# Shaping a minibinder for a YhcG N-terminal domain

How do you cover a helical surface where oily side chains lie among polar and charged ones? A binder must shield the former from water without stranding the latter. Here an 83-residue minibinder faces that problem on a YhcG N-terminal domain-containing protein from a Leptospiraceae bacterium. The structures are computed rather than measured, so read every effect on binding as a prediction.

Target sequence: MTFIDMKKEFFSKSEYSSILSEIQSIYENSQIEGDSGWNRSILYRNWRIGKTIANLESSLPDNSTYGKQIIEQLSQDLKSRFGKGFSSRNLWNFKKFHKLYPKAKINPILSWSHYSILITIDDPKKTYFIKINIYRILYSSS

Starting binder: EEDEEEEDEEMQDLLSFLAEEFPDSEEILEIIQSIQELHQLYREARKIGDKKERKRLLKILRKKIFKQKLKLIEAIIKALKAD

Folding the sequences together gives this model.
């Protein structure tokens, strides 16, 4: 059973459209706020998009086999509707970013380019090492 | 700021620990050395008698140290990804 089949079965057209609109609204709102705390706004934007994707995925029965299909279909639908670059790679990274930081404890001193690398590290001991030592490095004396 | 000497020792211990964790990374080791040199300059700048000049130099050194700390984090992230 494909994601397209499950989408038709479990979502009305208006429900799915609302999810797409939510993702676009999050994207647009971060650009309005961008002057002060710009990096924090980008990080939170990407985290919120990831949360929205995770919520969509969790609303489907037996969703473990559809992760790639969900991301690819969302990318196509967002581009088709809004004409903006919602690449599959970016959406996958946003979803993983939310998964790794589920309480939104995101240190804004690191940029999205830093977090986009961190989320590709598969070893949780390595990511825990960085998480613990970031504060020690930055907030030790000076 | 009476606690700065204890915090400096904690930073030096952390830098030594990180150097041992990444012994093959010339980039990480060079950044650690740069941070140690900047902390040495910071300690000497604290001894400057002229209050206005001391404040100016410490501000400059804090900015440079912070910039190097960000570079260290970037280098560690890259080294962990490469493993």
């Amino acid at each position: 059973m494909t994601f397209i089949d499950m989408k038709k079965e479990f979502f009305s057209k208006s429900e799915y459209s609302s999810i797409l609109s939510e993702i676009q609204s999050i994207y647009e709102n971060s650009q309005i706020e961008g002057d002060s705390g710009w990096n924090r706004s980008i990080l939170y934007r990407n985290w919120r998009i990831g949360k929205t994707i995770a919520n969509l995925e969790s609303s489907l029965p037996d969703n473990s086999t559809y992760g790639k299909q969900i991301i690819e279909q969302l990318s196509q639908d967002l581009k088709s509707r809004f004409g903006k670059g919602f690449s599959s790679r970016n959406l996958w990274n946003f979803k993983k970013f939310h998964k790794l930081y589920p309480k939104a404890k995101i240190n804004p001193i690191l940029s999205w380019s830093h977090y986009s690398i961190l989320i590709t590290i598969d070893d949780p001991k390595k990511t825990y090492f960085i998480k613990i030592n970031i504060y020690r490095i930055l907030y030790s004396s000076s | 700021e009476e606690d700065e000497e204890e915090e400096d020792e904690e930073m030096q211990d952390l830098l030594s620990f990180l150097a041992e964790e990444f012994p093959d990374s010339e980039e990480i080791l060079e950044i650690i050395q740069s941070i140690q040199e900047l902390h040495q300059l910071y300690r000497e700048a604290r001894k400057i008698g002229d209050k206005k000049e001391r404040k100016r130099l410490l501000k400059i050194l804090r900015k440079k140290i912070f910039k190097q700390k960000l570079k260290l984090i970037e280098a560690i992230i890259k080294a962990l990804k490469a493993d």

All substitutions are in the binder. Each mutant is made from, and compared with, the working design, meaning the best so far.

## p.Met11Val, p.Leu18Ala and p.Asp83Glu

Met11 and Leu18 lie in helix 1 and Asp83 ends the chain. Their contacts are unknown, since the starting binder cannot be placed reliably on the target. What do these substitutions do to binding?

They weaken predicted binding. The placement stays uncertain, so no contact explains why.

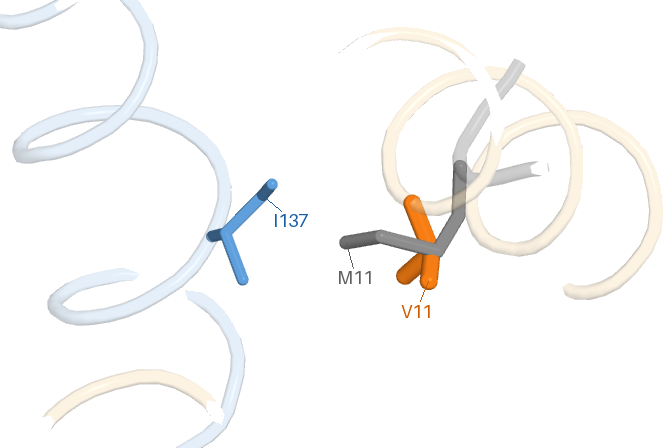
p.Met11Val near target Ile137, with the old binder laid onto the new pose (old side chain gray, new orange, target blue). Dashes in these pictures mark polar contacts in a single prediction; some don't hold up in repeat predictions, and the text doesn't count them.

## p.Ile76Tyr

Ile76, in helix 3, likewise has no assignable partner. Does a bulky tyrosine here weaken the interaction?

No, the modeled interaction is essentially unaffected and still ill-defined. The starting binder remains the working design.

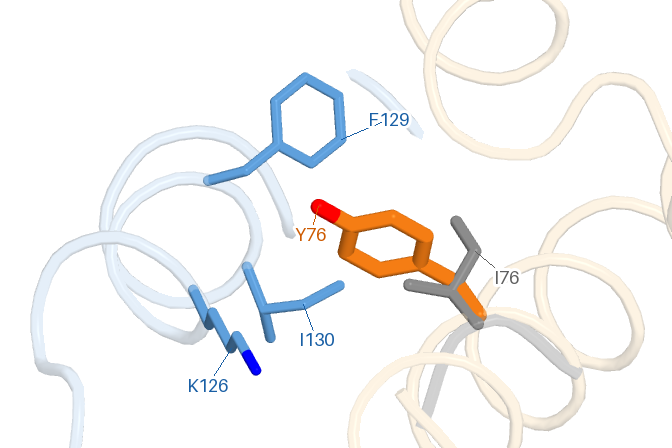
p.Ile76Tyr near target Lys126, Phe129 and Ile130, with the old binder laid onto the new pose.

## p.Leu14His

Histidine replaces Leu14, a helix 1 residue whose contacts are unknown. Is it true that mutant and working design bind about equally?

No, the mutant is predicted to bind better and becomes the working design. A defined interface appears, with His14 hydrogen-bonding to target Asn133 and resting against target Arg136 and Ile137. Histidine probably suits this mixed patch because its ring offers both a packing surface and polar nitrogens.

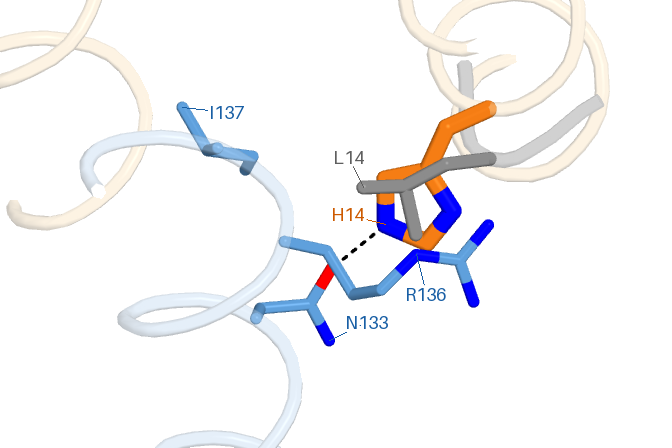
p.Leu14His with target Asn133, Arg136 and Ile137.

## p.Ile77Leu

Ile77, in helix 3, nestles among target Ile117, Leu118 and Ile130. Imagine changing only this residue to leucine. How would affinity compare?

Predicted affinity is far lower, and the binder loses its defined position. These residues are isomers, so shape likely matters here as well as hydrophobicity, at least in this sequence background. Ile77 stays.

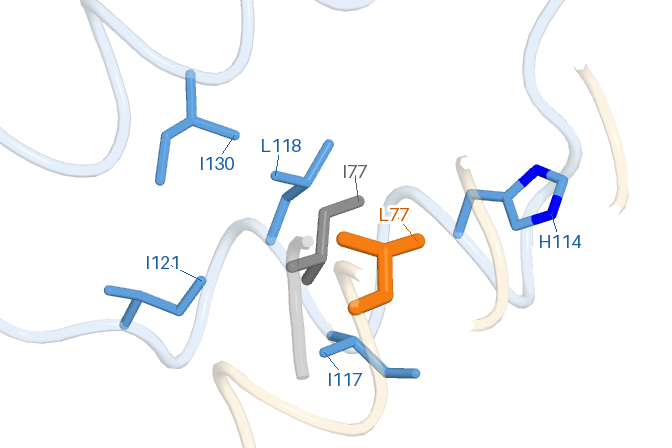
p.Ile77Leu with target His114, Ile117, Leu118, Ile121 and Ile130.

## p.His14Lys, p.Phe17Leu and p.Leu72Arg

In helix 1, His14 bonds to target Asn133 and Phe17 meets target Phe129. In helix 3, Leu72 touches target Ile137. Does this mutant bind less well?

Yes, far less well in the model, with no dependable placement. A lost hydrogen bond, lost aromatic packing or a charge beside isoleucine could each contribute.

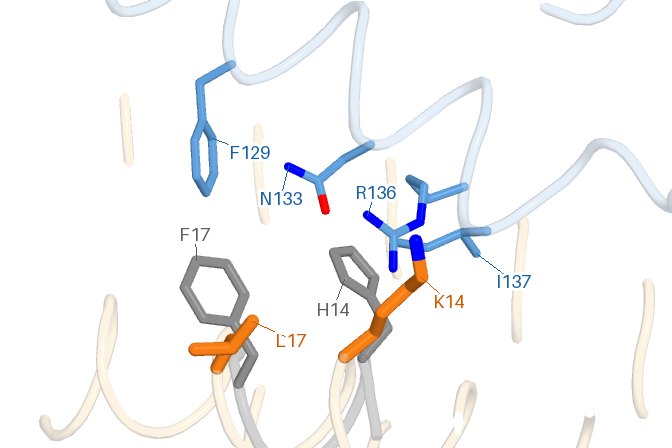
p.His14Lys and p.Phe17Leu laid onto the earlier pose, with target Phe129, Asn133, Arg136 and Ile137.

## p.Lys69Gln and p.Lys81Glu

Along helix 3, Lys69 lies against target Ile137, while Lys81 hydrogen-bonds to target Thr120 and touches target Ile121. What does replacing both do?

It greatly weakens predicted binding and leaves the interface unresolved. Losing Lys69's reach or putting an acid beside target Ile121 may be costly, but the effects cannot be separated.

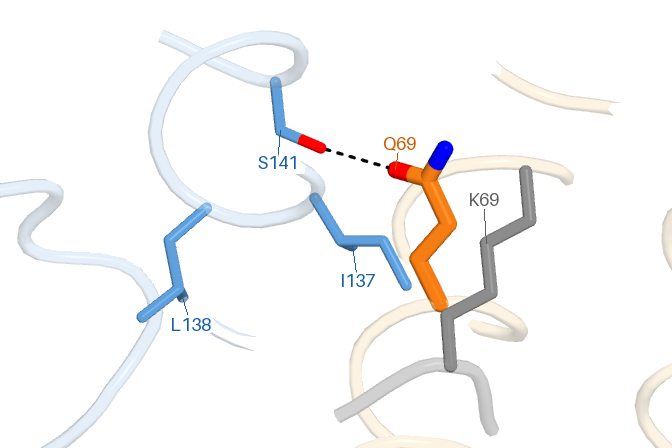
p.Lys69Gln with target Ile137, Leu138 and Ser141.

## p.Glu7Leu and p.Phe66Tyr

Glu7, in helix 1, grazes target Ser140 and Ser141. Phe66, in helix 3, leans on target Ile109. Do these substitutions weaken the interaction?

Yes, the computed interaction weakens and its geometry becomes uncertain. Perhaps polarity is mismatched, with leucine facing serines and a hydroxyl approaching isoleucine.

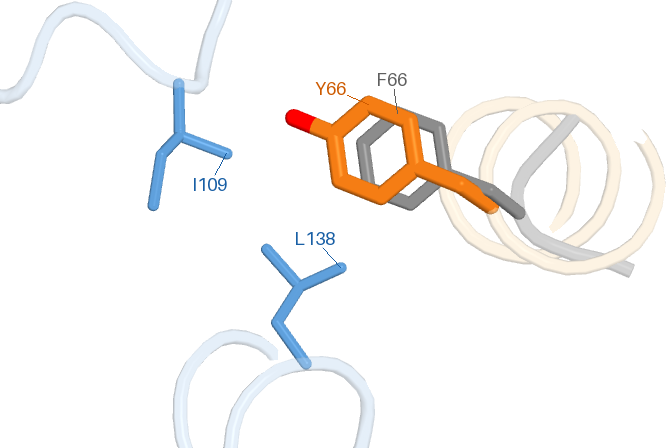
p.Phe66Tyr with target Ile109 and Leu138.

## p.Ile76Val

Ile76 now contacts target Phe129, and valine is just one carbon smaller. Is it true that the two versions bind about equally?

No, the mutant is predicted to bind far worse, with no settled position. Valine plausibly leaves a packing gap. Tyrosine's earlier neutrality came when there was no defined interface to lose.

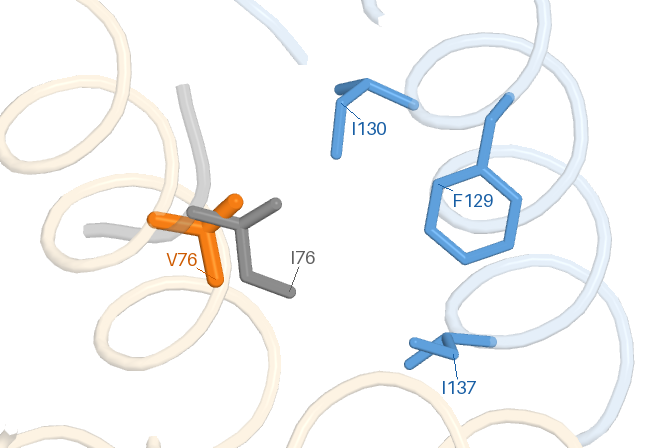
p.Ile76Val with target Phe129, Ile130 and Ile137.

## p.Ser34Ile and p.Lys81Ala

Ser34, in helix 2, has no lasting target contact, whereas Lys81 bonds to target Thr120 and touches target Ile121. With both replaced, how would affinity compare?

Predicted affinity is higher, and both substitutions are carried forward. Ile34 finds no steady partner, and Ala81 keeps only the Ile121 contact, so the Thr120 bonds appear dispensable.

Helix 3 seems to resettle around target His114, which gains a backbone hydrogen bond from binder Leu70 and packing from binder Ile73, while losing packing from binder Glu74. Ile73 also trades target Asn133 for target Leu110, and Leu70 leaves target Leu138. Neither substitution can be credited alone.

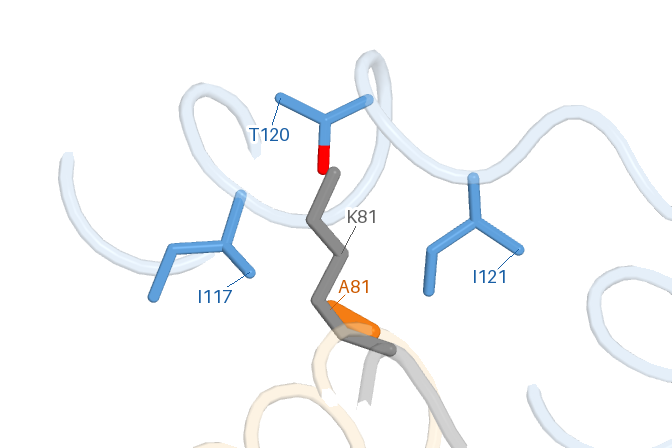
p.Lys81Ala with target Ile117, Thr120 and Ile121.

## p.Leu18His, p.Leu70Ile and p.Ala81Leu

Binder Leu18, Leu70 and Ala81 touch target Ile137, His114 and Ile121, respectively. Does this mutant bind less well?

Yes, predicted binding falls sharply, and no reliable arrangement emerges. Polarity at 18, branching near the backbone at 70 or bulk at 81 might disturb the fit.

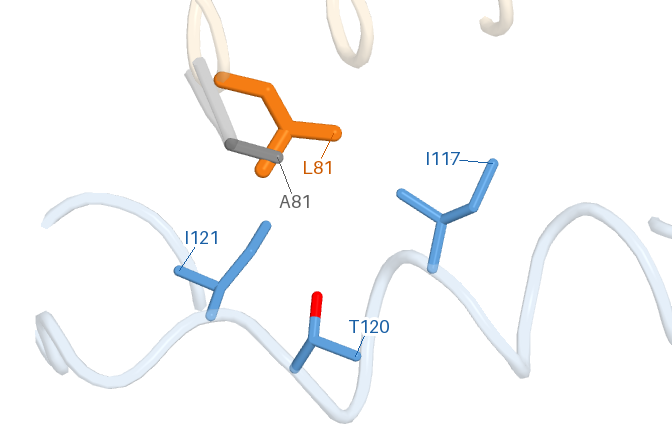
p.Ala81Leu with target Ile117, Thr120 and Ile121.

## p.Phe17Tyr, p.Leu18Phe and p.Glu74Asp

Phe17 meets target Phe129, Leu18 meets target Ile137, and Glu74 in helix 3 brushes target Ser113 and His114. What do these substitutions do to binding?

They severely weaken modeled binding, leaving no trustworthy contacts. Phenylalanine may crowd position 18, or aspartate may destabilize the helix.

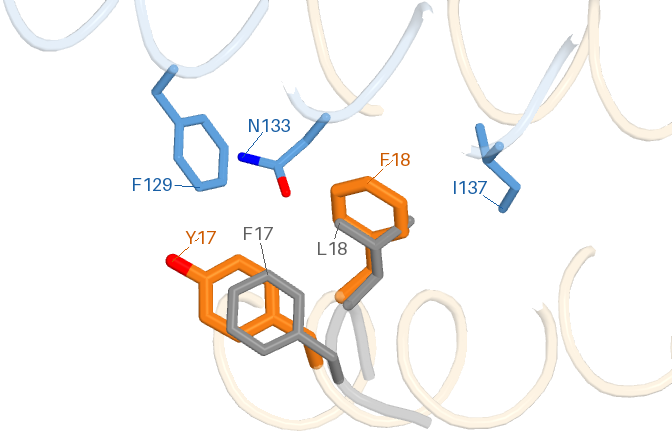
p.Leu18Phe and p.Phe17Tyr with target Phe129, Asn133 and Ile137.

## p.Tyr42Leu, p.Glu53Lys and p.Ile77Leu

Tyr42 in helix 2 and Glu53 in helix 3 lack steady target partners. Ile77 touches target His114, Ile117, Leu118 and Ile130. Does this combination weaken the interaction?

No, the predicted interaction tightens, and all three join the working design. Leu42 reaches target Ser142, Lys53 makes no steady contact, and Leu77 keeps every partner except Leu118. Binder Glu7 and Arg62 gain hydrogen bonds to target Ser141 and the Ser142 backbone, respectively.

Since p.Ile77Leu alone was harmful earlier, its effect seems to depend on the surrounding sequence. A better grip on the target's tail may compensate.

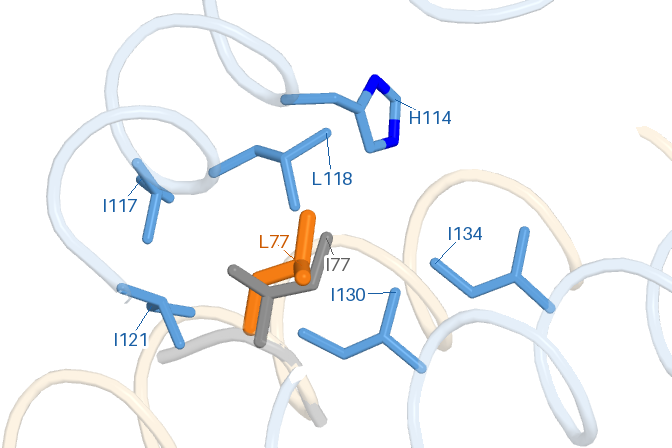
p.Ile77Leu with target His114, Ile117, Leu118, Ile121, Ile130 and Ile134.

## p.Gln12Ala and p.Leu80Val

Gln12, in helix 1, has no persistent target contact. Leu80, in helix 3, touches target Lys126, Phe129 and Ile130, and its backbone bonds to that lysine. Is it true that binding stays about equal?

No, the mutant is predicted to bind better and becomes the working design. Ala12 remains unengaged, Val80 adds target Ile121 to its packing, and binder Leu77 reaches target Leu118. The backbone bond at 80 goes, as do the Leu42 and Arg62 contacts with target Ser142. Valine may allow closer seating, or alanine may stabilize helix 1.

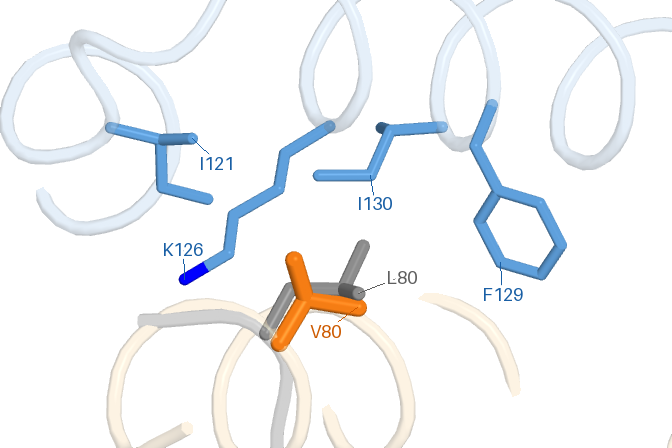
p.Leu80Val with target Ile121, Lys126, Phe129 and Ile130.

## p.His14Gln and p.Lys69Glu

His14 bonds to target Asn133, and Lys69 now bonds to the target backbone at Ile137 and Ser140. Imagine replacing both. How would affinity compare?

Expected affinity is far lower, and the placement becomes doubtful. Glutamate cannot donate lysine's hydrogen bonds and glutamine lacks histidine's ring, so either could be responsible.

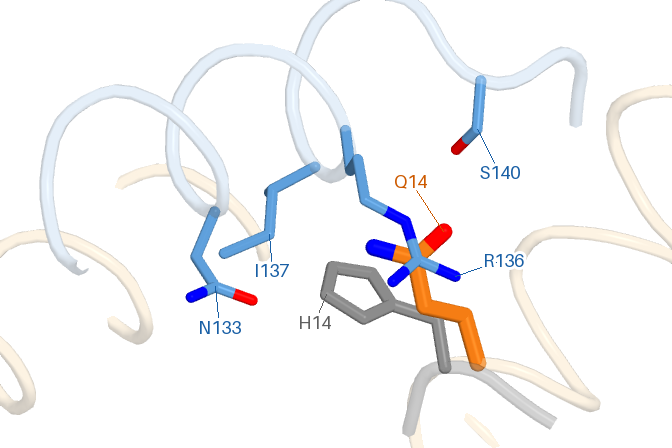
p.His14Gln laid onto the earlier pose, with target Asn133, Arg136, Ile137 and Ser140.

## p.Glu74Ile, p.Val80Leu and p.Asp83Tyr

Glu74 skims target Ser113, His114 and Ile117. Val80 sits among target Ile121, Lys126, Phe129 and Ile130, and Asp83's backbone bonds to that lysine. Does this mutant bind less well?

Yes, far less well by prediction, with no clear interface. Earlier designs held their position with Leu80, which casts suspicion on exchanging two acids for bulky residues without proving it.

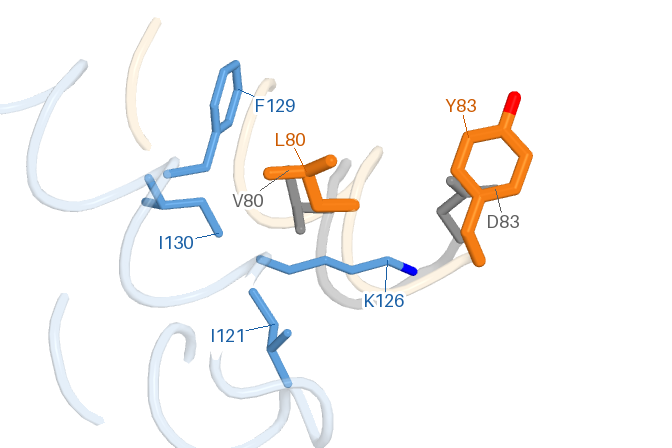
p.Val80Leu and p.Asp83Tyr with target Ile121, Lys126, Phe129 and Ile130.

## p.Glu10Ala and p.Phe17Tyr

In helix 1, Glu10 has no regular target partner and Phe17 rests on target Phe129. What do these substitutions do to binding?

Nothing notable; predicted binding holds steady, and the working design stays. Tyr17 preserves the aromatic contact, Ala10 makes none, and binder Leu18 picks up target Asn133. This suggests that tyrosine alone does not explain the earlier loss alongside p.Leu18Phe and p.Glu74Asp.

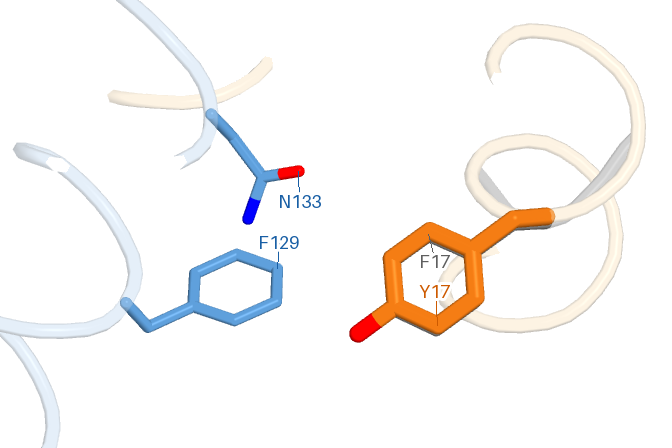
p.Phe17Tyr with target Phe129 and Asn133.

## What this target asks of a binder

The best design is predicted to bind far better than the start, through a confidently modeled interface. It carries p.Gln12Ala, p.Leu14His, p.Ser34Ile, p.Tyr42Leu, p.Glu53Lys, p.Ile77Leu, p.Leu80Val and p.Lys81Ala.

Final binder: EEDEEEEDEEMADHLSFLAEEFPDSEEILEIIQIIQELHQLLREARKIGDKKKRKRLLKILRKKIFKQKLKLIEAILKAVAAD

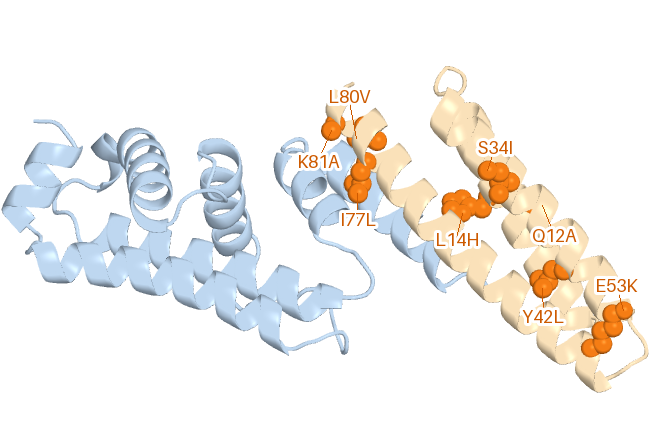
The final complex, with the target pale blue, the binder pale orange and side chains changed from the start as orange spheres.

The predictions favor a closely fitted hydrophobic face on binder helix 3. Phe66, Leu70, Leu72, Ile73, Leu77, Val80 and a small Ala81 cover the target's isoleucines and leucines and its His114. Helix 1 adds an aromatic ring at 17 against target Phe129, and Leu18 against target Ile137.

They also favor a few polar anchors. Binder His14, facing target Asn133, is the only substitution that improves predicted binding in isolation. Binder Lys69 donates hydrogen bonds to the target backbone, and binder Glu7 pairs with target Ser141.

The models argue against shortening Ile76 and, less directly because those substitutions came in groups, against acids at 69 or 81, charge at 72 and rings at 18. At 77, even the choice between isoleucine and leucine needs judging within the whole sequence.